# Fitting a helical minibinder to an acidic patch on COA43_06135

How does a binder cover a greasy patch bordered by negative charge? That was the problem posed by a site on the nucleoid-associated protein COA43_06135 from Pseudomonadota, where leucines and isoleucines lay between a glycine-rich loop and a cluster of carboxylates. Burying hydrocarbon is generally favorable, but stripping water from a charged group is costly.

Target sequence: MKDIMGLMKQAKTMQEKMEHAKAQVADLVAEGNSGGGLVRLTISGEGHMQSLKIDPVLVDKDEIEILEDLVIAAFHDAKVKMDQKQQETMKSAMGDLQLPPGLDMPF

Starting minibinder, 94 residues: SRALDRLYEYAARLLSPDEGEAAELLAEMEAVKDAVTPRGFRRLRRNVIAAHDRIQVIEDDESLSDAEKRERISELRERYMRHMFRILEEDANA

Structure prediction before any mutation:
């Protein structure tokens, strides 16, 4: 009886840690860039692009494809950095789980 | 000219599946920058960097097979080679 209640308290604590970690992840921001810094943008942990900055030297109607490619590449760079931040944030927020000796985590 | 021949060789390297780092290619381009105007050189340099950055996006796309990646990269390199030749032609007529 008490062992079951202890497991339920651990599960609740884990759920609360997960909810806090998800909130921390949602507030993350990552900056990506491309073209050696000619295009810079930011995305949030929810995946929203929050800013886009394009160097005026890229504004050329005959070279639009280069600008488009650099925007795509800057977003990719931001996403790679965001994925790393999310992984680190989740790992830190969850820590190592500790269970009573002889018990395993159900699901 | 020899410098233009070197710039053509650099464009062809963008099509190589074993292309080295863009930094090495850009350093080699510095040796021939006097063959074009300063604006022409900046445009060529952006062309190389943009191609390299875009190839990395394709390589990292886990939804594509290796064959699909090679096809997409080949199409991209063709497009950027045409861009490079256009830049060289416009620069020569400037």
């Amino acid at each position: 009886m008490k062992d079951i209640m202890g497991l339920m308290k651990q599960a609740k604590t884990m759920q609360e840690k997960m909810e806090h970690a998800k909130a921390q992840v949602a507030d993350l921001v990552a900056e990506g860039n491309s073209g050696g810094g000619l295009v810079r943008l930011t995305i949030s942990g929810e995946g929203h692009m929050q800013s886009l900055k394009i160097d005026p030297v890229l504004v050329d109607k005959d070279e639009i494809e280069i600008l488009e490619d650099l925007v795509i590449a800057a977003f990719h760079d931001a996403k790679v950095k965001m994925d790393q931040k999310q992984q680190e944030t989740m790992k830190s927020a969850m820590g190592d789980l500790q269970l009573p000796p002889g018990l395993d985590m159900p699901f | 000219s020899r410098a233009l021949d070197r710039l053509y060789e650099y464009a062809a390297r963008l099509l190589s599946p074993d292309e080295g780092e863009a930094a090495e290619l850009l350093a080699e381009m510095e040796a021939v920058k006097d063959a074009v105007t300063p604006r022409g050189f900046r445009r060529l340099r952006r062309n190389v960097i943009a191609a390299h950055d875009r190839i990395q996006v394709i390589e990292d796309d886990e939804s594509l097979s290796d064959a699909e990646k090679r096809e997409r990269i080949s199409e991209l390199r063709e497009r950027y080679m045409r861009h490079m030749f256009r830049i060289l032609e416009e620069d020569a007529n400037a």

All structures and outcomes here were computed, and none was measured at the bench.

The binder met the site with its third and fourth helices. Each step below tested a variant against the template, meaning the best design up to that point. Residues belong to the binder unless marked as the target's.

## 1. Arginine 46 to isoleucine

Arg46, on helix 3, rested against target Leu38. Replacing it with isoleucine was predicted to be beneficial, and the variant became the template. Ile46 kept that contact and also reached target Val57 and Leu58. A branched hydrocarbon probably suited this nonpolar cluster better than a charged side chain did.

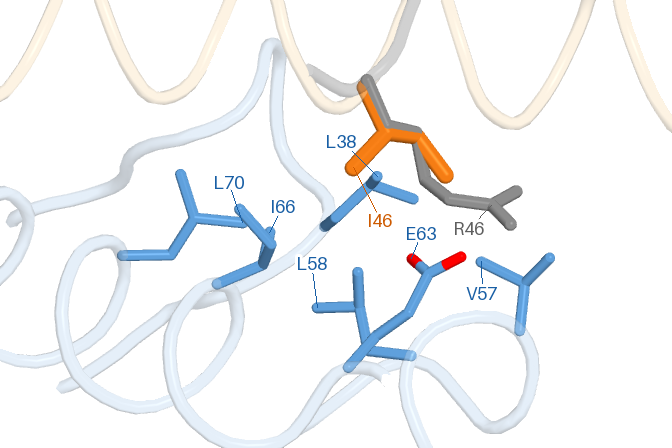
Arginine 46 to isoleucine, with the old side chain in gray, the new one in orange, and target residues including Leu38, Val57 and Leu58 in blue. In every panel, a dashed line is a polar contact in that particular model; the discussion ignores those that don't recur across predictions.

## 2. Alanine 23 to glutamate

Ala23 sat on helix 2, with no lasting contact with the target. The substitution was predicted to be neutral and was not kept. Glutamate found no partner either, which likely explains why the added charge mattered little.

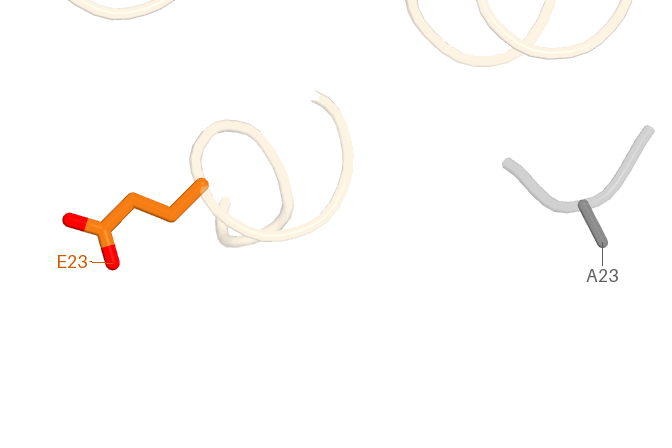
Alanine 23 to glutamate, with the old binder overlaid on the new pose and no target residue close enough to draw.

## 3. Asparagine 47 to alanine

Asn47, on helix 3, only grazed target Ile66. Alanine was predicted to be beneficial here and joined the template. It made no stable contact itself, but Arg43 now packed against target Glu63 and His83 hydrogen-bonded to it, while Ile46 lost touch with target Val57. Removing a poorly engaged amide may have let its neighbors settle.

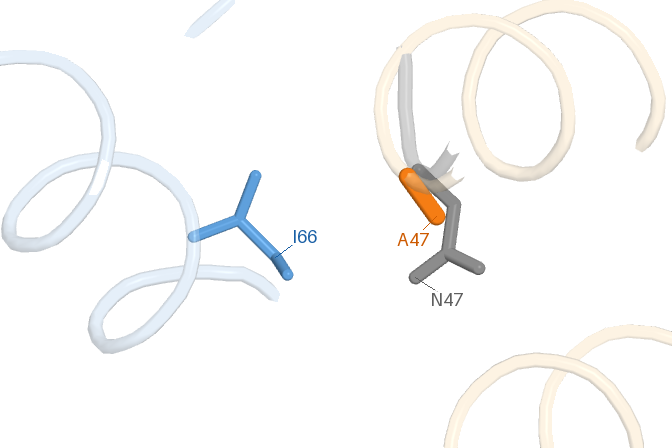
Asparagine 47 to alanine, beside target Ile66.

## 4. Histidine 52 to arginine

Although it lay on helix 3, His52 had no regular partner on the target. The prediction for arginine was neutral, so the template stood. The longer side chain did not engage the target either.

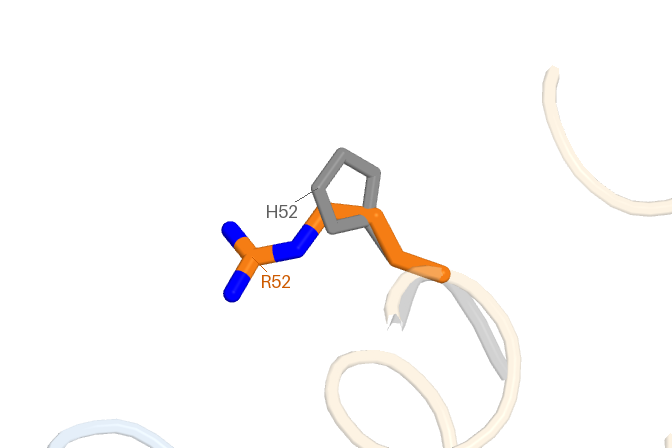
Histidine 52 to arginine, with no target residue within drawing range.

## 5. Aspartate 53 to asparagine

Asp53, on helix 3, hydrogen-bonded to the backbone of target Gly35 in the glycine-rich loop. Its amide counterpart was predicted to be neutral, and aspartate stayed. Asn53 also bonded to that backbone, suggesting that the position needed a polar group more than a charge.

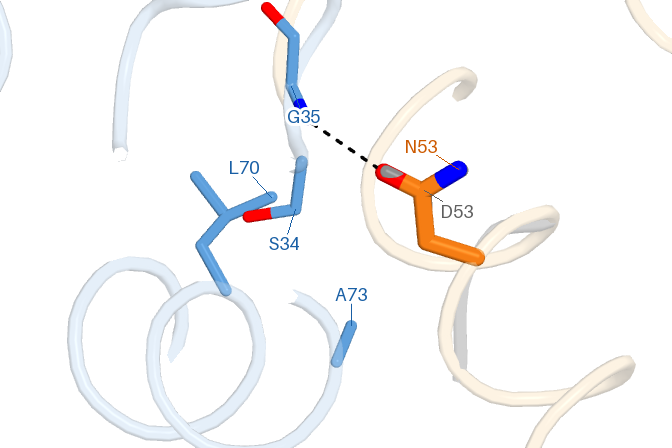
Aspartate 53 to asparagine, near target Ser34, Gly35, Leu70 and Ala73.

## 6. Isoleucine 46 to alanine, valine 57 to tryptophan, tyrosine 80 to asparagine

Ile46 lay against target Leu38 and Leu58, and the binder's Val57 against target Ala73 and His76. Tyr80, on helix 4, touched target Ile66 and Asp69 and hydrogen-bonded to the latter. Together, the substitutions were predicted to be strongly deleterious and were dropped.

The variant could not be placed reliably on the target, so its contacts were unknown. Lost packing at 46 and crowding at 57 were plausible causes, but no single substitution could be blamed.

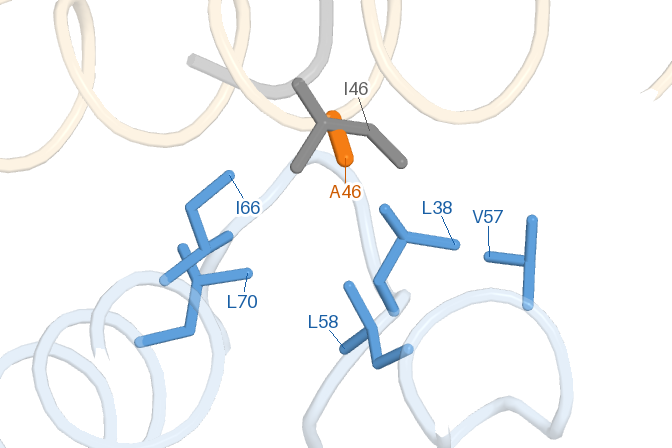
Isoleucine 46 to alanine, with target residues including Leu38, Val57 and Leu58.

## 7. Leucine 76 to asparagine

Leu76, on helix 4, made only glancing contact with target Asp69. Asparagine was predicted to be deleterious, so leucine remained. Asn76 was just as marginal a contact, but Arg54 lost its salt bridge to target Asp69 and its packing against target Asp69 and Ile72. The leucine may have served to hold that arginine in position.

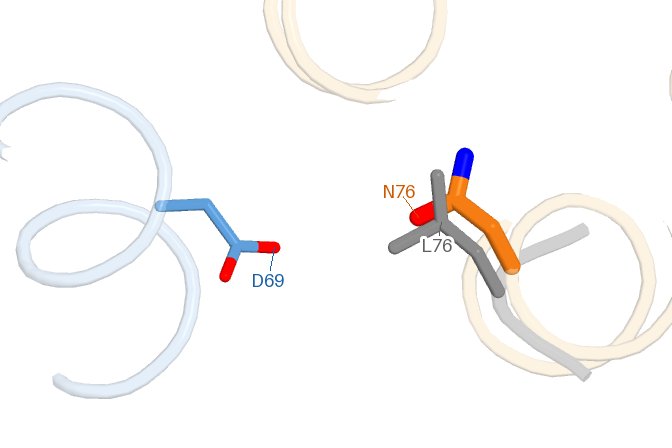
Leucine 76 to asparagine, near target Asp69.

## 8. Aspartate 53 to alanine

This step returned to Asp53 and its hydrogen bond to the backbone of target Gly35. Alanine was predicted to be deleterious and was discarded. The bond vanished, leaving only a light touch on target Ala73. Since asparagine had been tolerated, the penalty probably came from losing the hydrogen bond and not the charge.

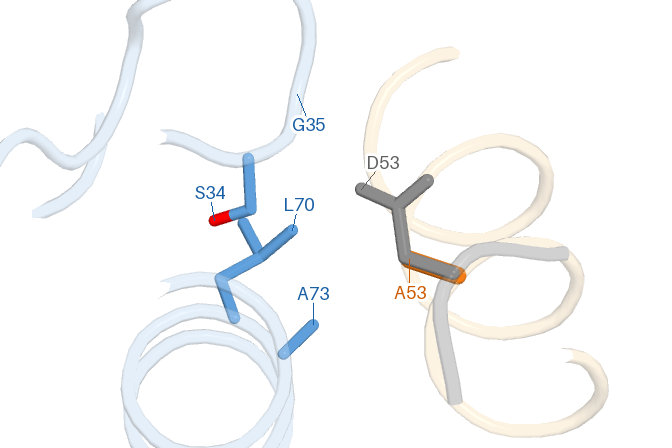
Aspartate 53 to alanine, near target Ser34, Gly35, Leu70 and Ala73.

## 9. Arginine 42 to isoleucine, alanine 50 to threonine, valine 57 to leucine

Along helix 3, Arg42 touched target Val57, Ala50 met target Leu70, and the binder's own Val57 met target Ala73 and His76. The trio was predicted to be strongly deleterious, leaving the template unchanged.

Ile42 scarcely reached target Val57, Thr50 added target Ile66, and Leu57 kept valine's partners. Elsewhere, Ile46 lost target Leu38, Arg54 lost target Ile72, and the binder's Asp60 lost its hydrogen bond to target His76. Extra bulk at 50 and 57 may have shifted the helix, though neither was tested alone.

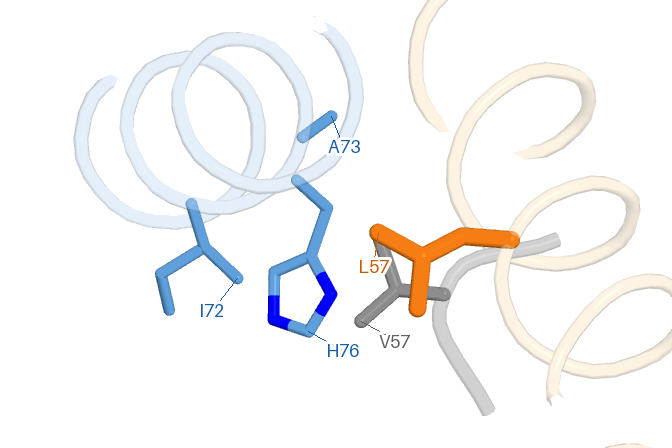
Valine 57 to leucine, facing target Ile72, Ala73 and His76.

## 10. Arginine 54 to glutamate

Arg54, on helix 3, lay across target Asp69 and Ile72, forming a salt bridge with the aspartate. Reversing its charge was predicted to be strongly deleterious, and arginine was retained. Glu54 put a carboxylate next to target Asp69, while Ile46 lost target Leu38 and the binder's Asp60 lost target His76. Repulsion in the middle of the interface likely disturbed both ends.

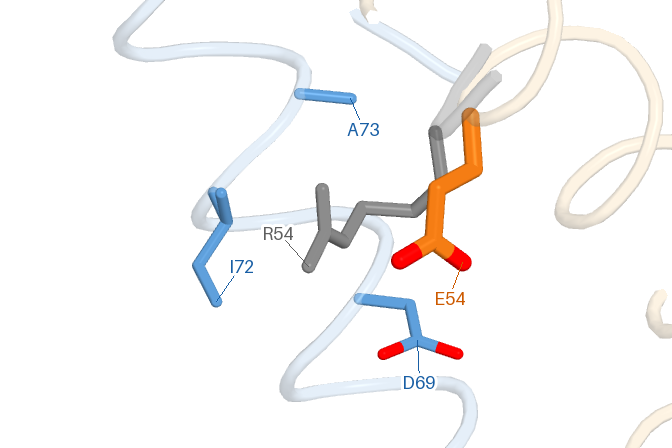
Arginine 54 to glutamate, with target Asp69, Ile72 and Ala73.

## 11. Arginine 39 to lysine

Arg39, early in helix 3, formed salt bridges with target Asp60 and Asp62. Lysine was predicted to be neutral and was not adopted. It only brushed target Asp60. Perhaps these bridges contributed little, or a nearby positive charge was enough.

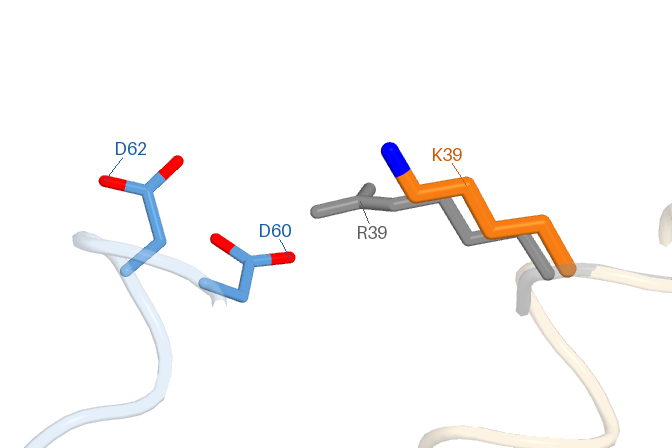
Arginine 39 to lysine, near target Asp60 and Asp62.

## 12. Histidine 83 to asparagine

From helix 4, His83 hydrogen-bonded to target Glu63 and leaned on target Ile66. The prediction for asparagine was deleterious, so histidine stayed. Asn83 made only faint contact with target Glu65 and Ile66. The smaller amide apparently could not supply the ring's combination of hydrogen bonding and packing.

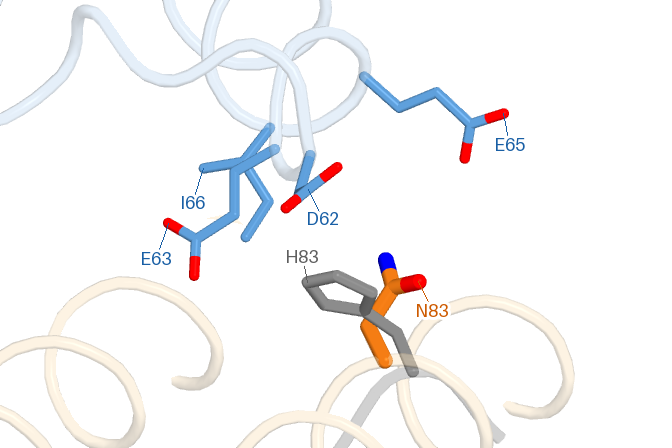
Histidine 83 to asparagine, with target Asp62, Glu63, Glu65 and Ile66.

## 13. Arginine 79 to valine

Arg79, also on helix 4, formed salt bridges with target Glu65 and Asp69. Valine was predicted to be deleterious and was set aside. It hardly reached target Glu65, and both bridges were gone. A short nonpolar side chain presumably had little to offer this acidic stretch.

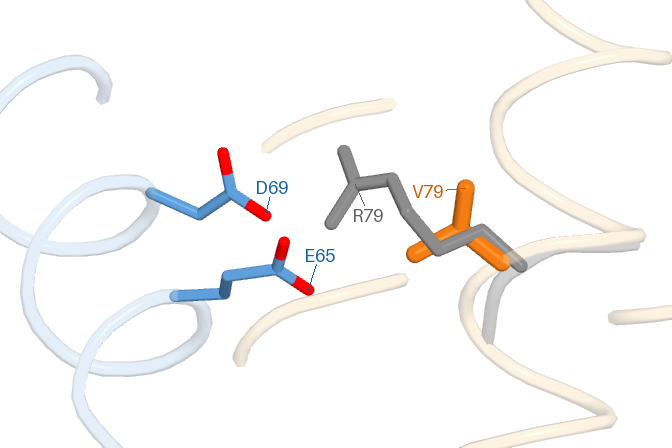
Arginine 79 to valine, opposite target Glu65 and Asp69.

## 14. Threonine 37 to serine, alanine 67 to glutamate, isoleucine 87 to valine

Thr37 in a loop and Ala67 on helix 4 had no persistent target contacts, while Ile87 skimmed target Glu63. The set was predicted to be neutral and was not carried forward. The replacements were equally uninvolved, consistent with positions outside the heart of the interface.

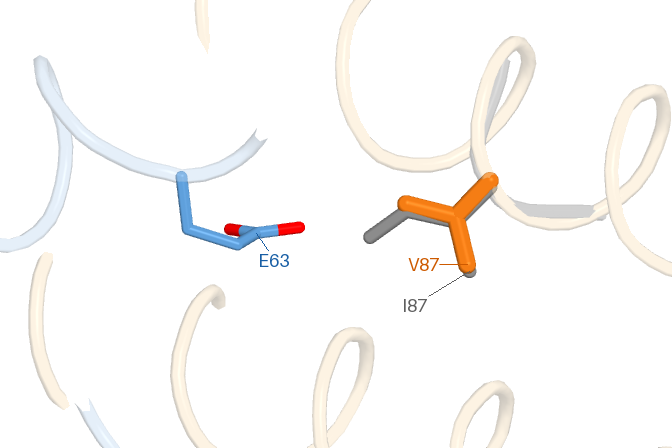
Isoleucine 87 to valine, near target Glu63.

## 15. Arginine 43 to phenylalanine

Arg43, on helix 3, packed against target Glu63 and paired with its charge. An aromatic ring here was predicted to be neutral, and the template kept arginine. Phe43 touched target Leu58, Asp60 and Glu63, while Arg39 picked up a salt bridge to that glutamate. New packing and a stand-in charge partner may have offset the lost bridge.

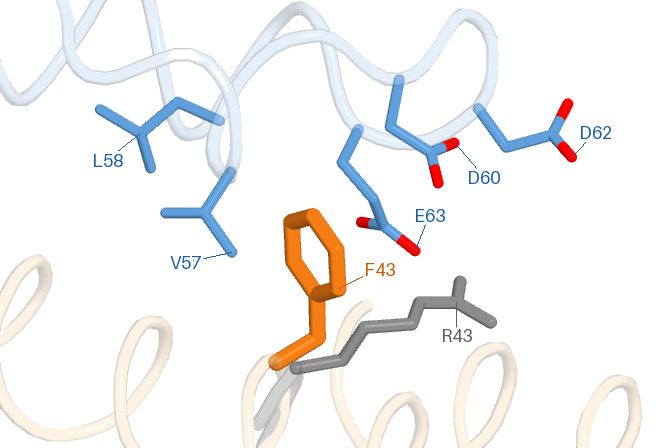
Arginine 43 to phenylalanine, among target residues including Leu58, Asp60 and Glu63.

## 16. Arginine 42 to isoleucine, arginine 43 to lysine, isoleucine 49 to leucine

Arg42 contacted target Val57, Arg43 bridged to target Glu63, and Ile49, further along helix 3, covered target Gly35. The combination was predicted to be neutral, so none of it was kept.

Ile42 made little contact, Lys43 bridged to target Asp60 instead, and Leu49 still covered the glycine. Because Ile42 was tolerated here, suspicion for step 9 fell more on positions 50 and 57.

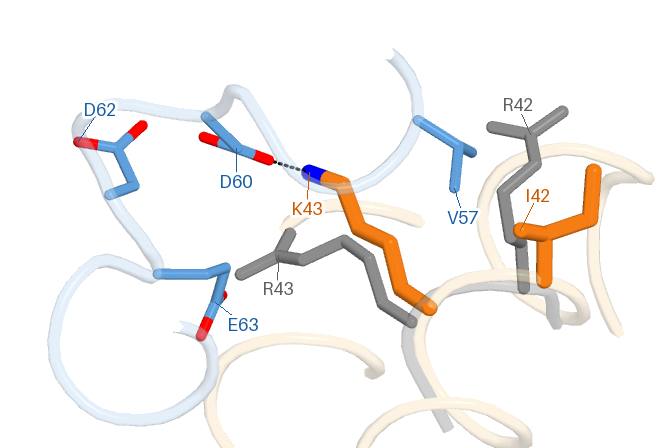
Arginine 43 to lysine and arginine 42 to isoleucine, with target Val57, Asp60, Asp62 and Glu63.

## 17. Arginine 6 to alanine, glutamate 24 to alanine, methionine 29 to phenylalanine

Arg6 on helix 1, and Glu24 and Met29 on helix 2, all lacked sustained target contacts. Changing them was predicted to be neutral, and the template held. The new residues also stayed clear of the target, the likely reason they made little difference.

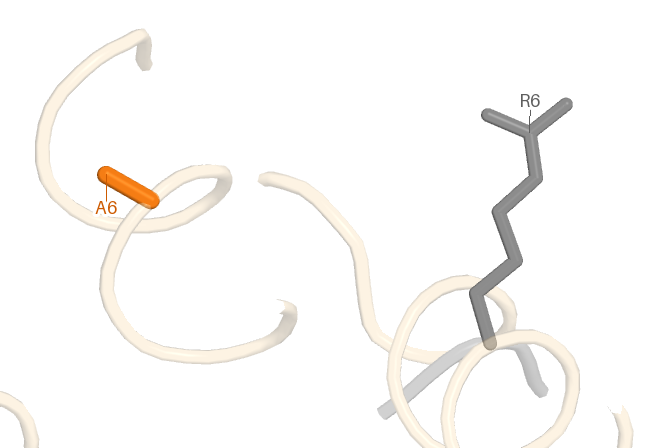
Arginine 6 to alanine, with the old binder overlaid on the new pose and no target residue near enough to show.

## 18. Isoleucine 49 to leucine, histidine 52 to arginine, tyrosine 80 to isoleucine

Ile49 covered target Gly35, His52 had no regular partner, and Tyr80 packed against target Ile66 and Asp69, hydrogen-bonding to the aspartate. This combination was predicted to be beneficial, and all three substitutions entered the template.

Leu49 stayed on target Gly35, Arg52 grazed target Gly36, and Ile80 only brushed tyrosine's former partners. New packing appeared between Ala50 and target Ile66, Asp53 and target Ser34, and His83 and target Glu63. A smaller residue at 80 may have allowed a closer fit. Leu49 and Arg52 had each appeared in neutral variants, but Ile80 was never tested alone, so the credit belonged to the group.

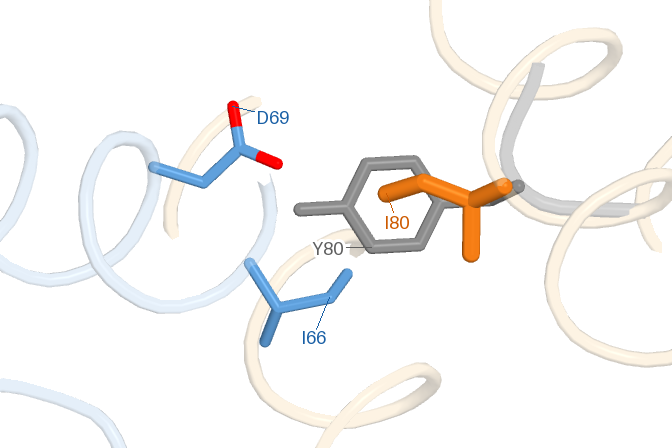
Tyrosine 80 to isoleucine, beside target Ile66 and Asp69.

## 19. Leucine 49 to histidine, arginine 79 to histidine, isoleucine 80 to lysine

Leu49 rested on target Gly35, Arg79 bridged to target Asp69, and Ile80 lightly touched target Ile66 and Asp69. The three substitutions were predicted to be strongly deleterious and were rejected.

His49 added a hydrogen bond to the backbone of target Gly36, His79 hydrogen-bonded to target Glu65, and Lys80 formed salt bridges with target Glu65 and Asp69. These contacts did not explain the result. One possibility was that dehydrating the new polar groups cost more than their bonds repaid.

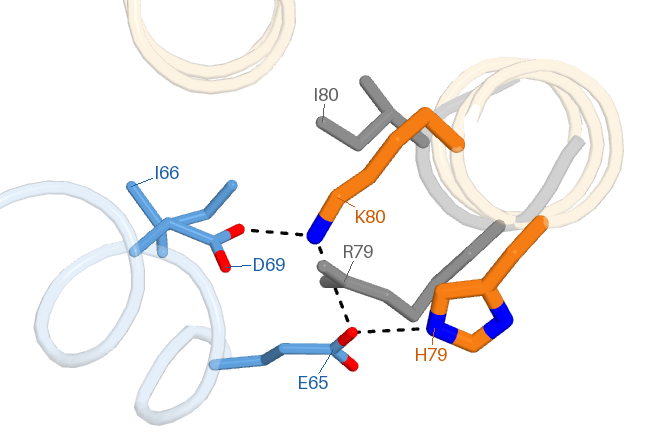
Arginine 79 to histidine and isoleucine 80 to lysine, with target Glu65, Ile66 and Asp69.

## The resulting design and what this target wants

The best design was the template from step 18, predicted to be far better than the start. It carried Ile46, Ala47, Leu49, Arg52 and Ile80.

Final sequence: SRALDRLYEYAARLLSPDEGEAAELLAEMEAVKDAVTPRGFRRLRIAVLAARDRIQVIEDDESLSDAEKRERISELRERIMRHMFRILEEDANA

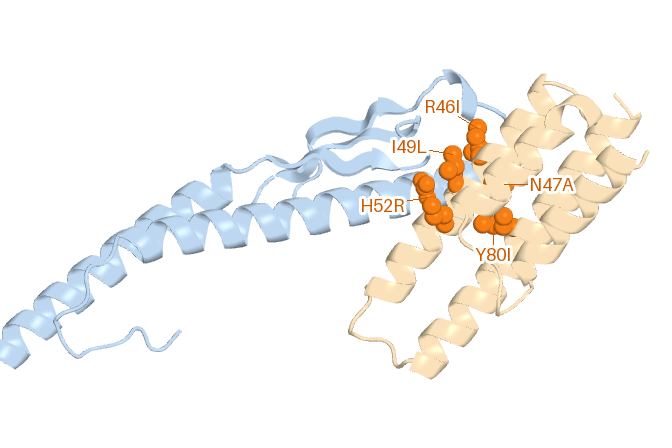
The final complex, with the target in pale blue, the binder in pale orange, and side chains that differ from the start as orange spheres.

The predictions favored a branched nonpolar residue at 46 against target Leu38 and Leu58, with alanine preferred over asparagine at 47. They favored arginines at 54 and 79 facing target Asp69, and leucine at 76, possibly as a brace for Arg54. Position 53 did best with a hydrogen-bonding group for the backbone of target Gly35, and position 83 with histidine spanning target Glu63 and Ile66.

Less certainly, since the evidence came from combined substitutions, they favored small side chains at 50 and 57 and aliphatic ones at 49 and 80. Positions 39, 42 and 43 tolerated change, as did the tested positions away from the interface.

The predictions argued against placing an acid opposite target Asp69, removing the polar contacts at 53, 79 or 83, and probably adding bulk where helix 3 lay close to the target. Additional salt bridges and hydrogen bonds did not, by themselves, ensure better predicted binding.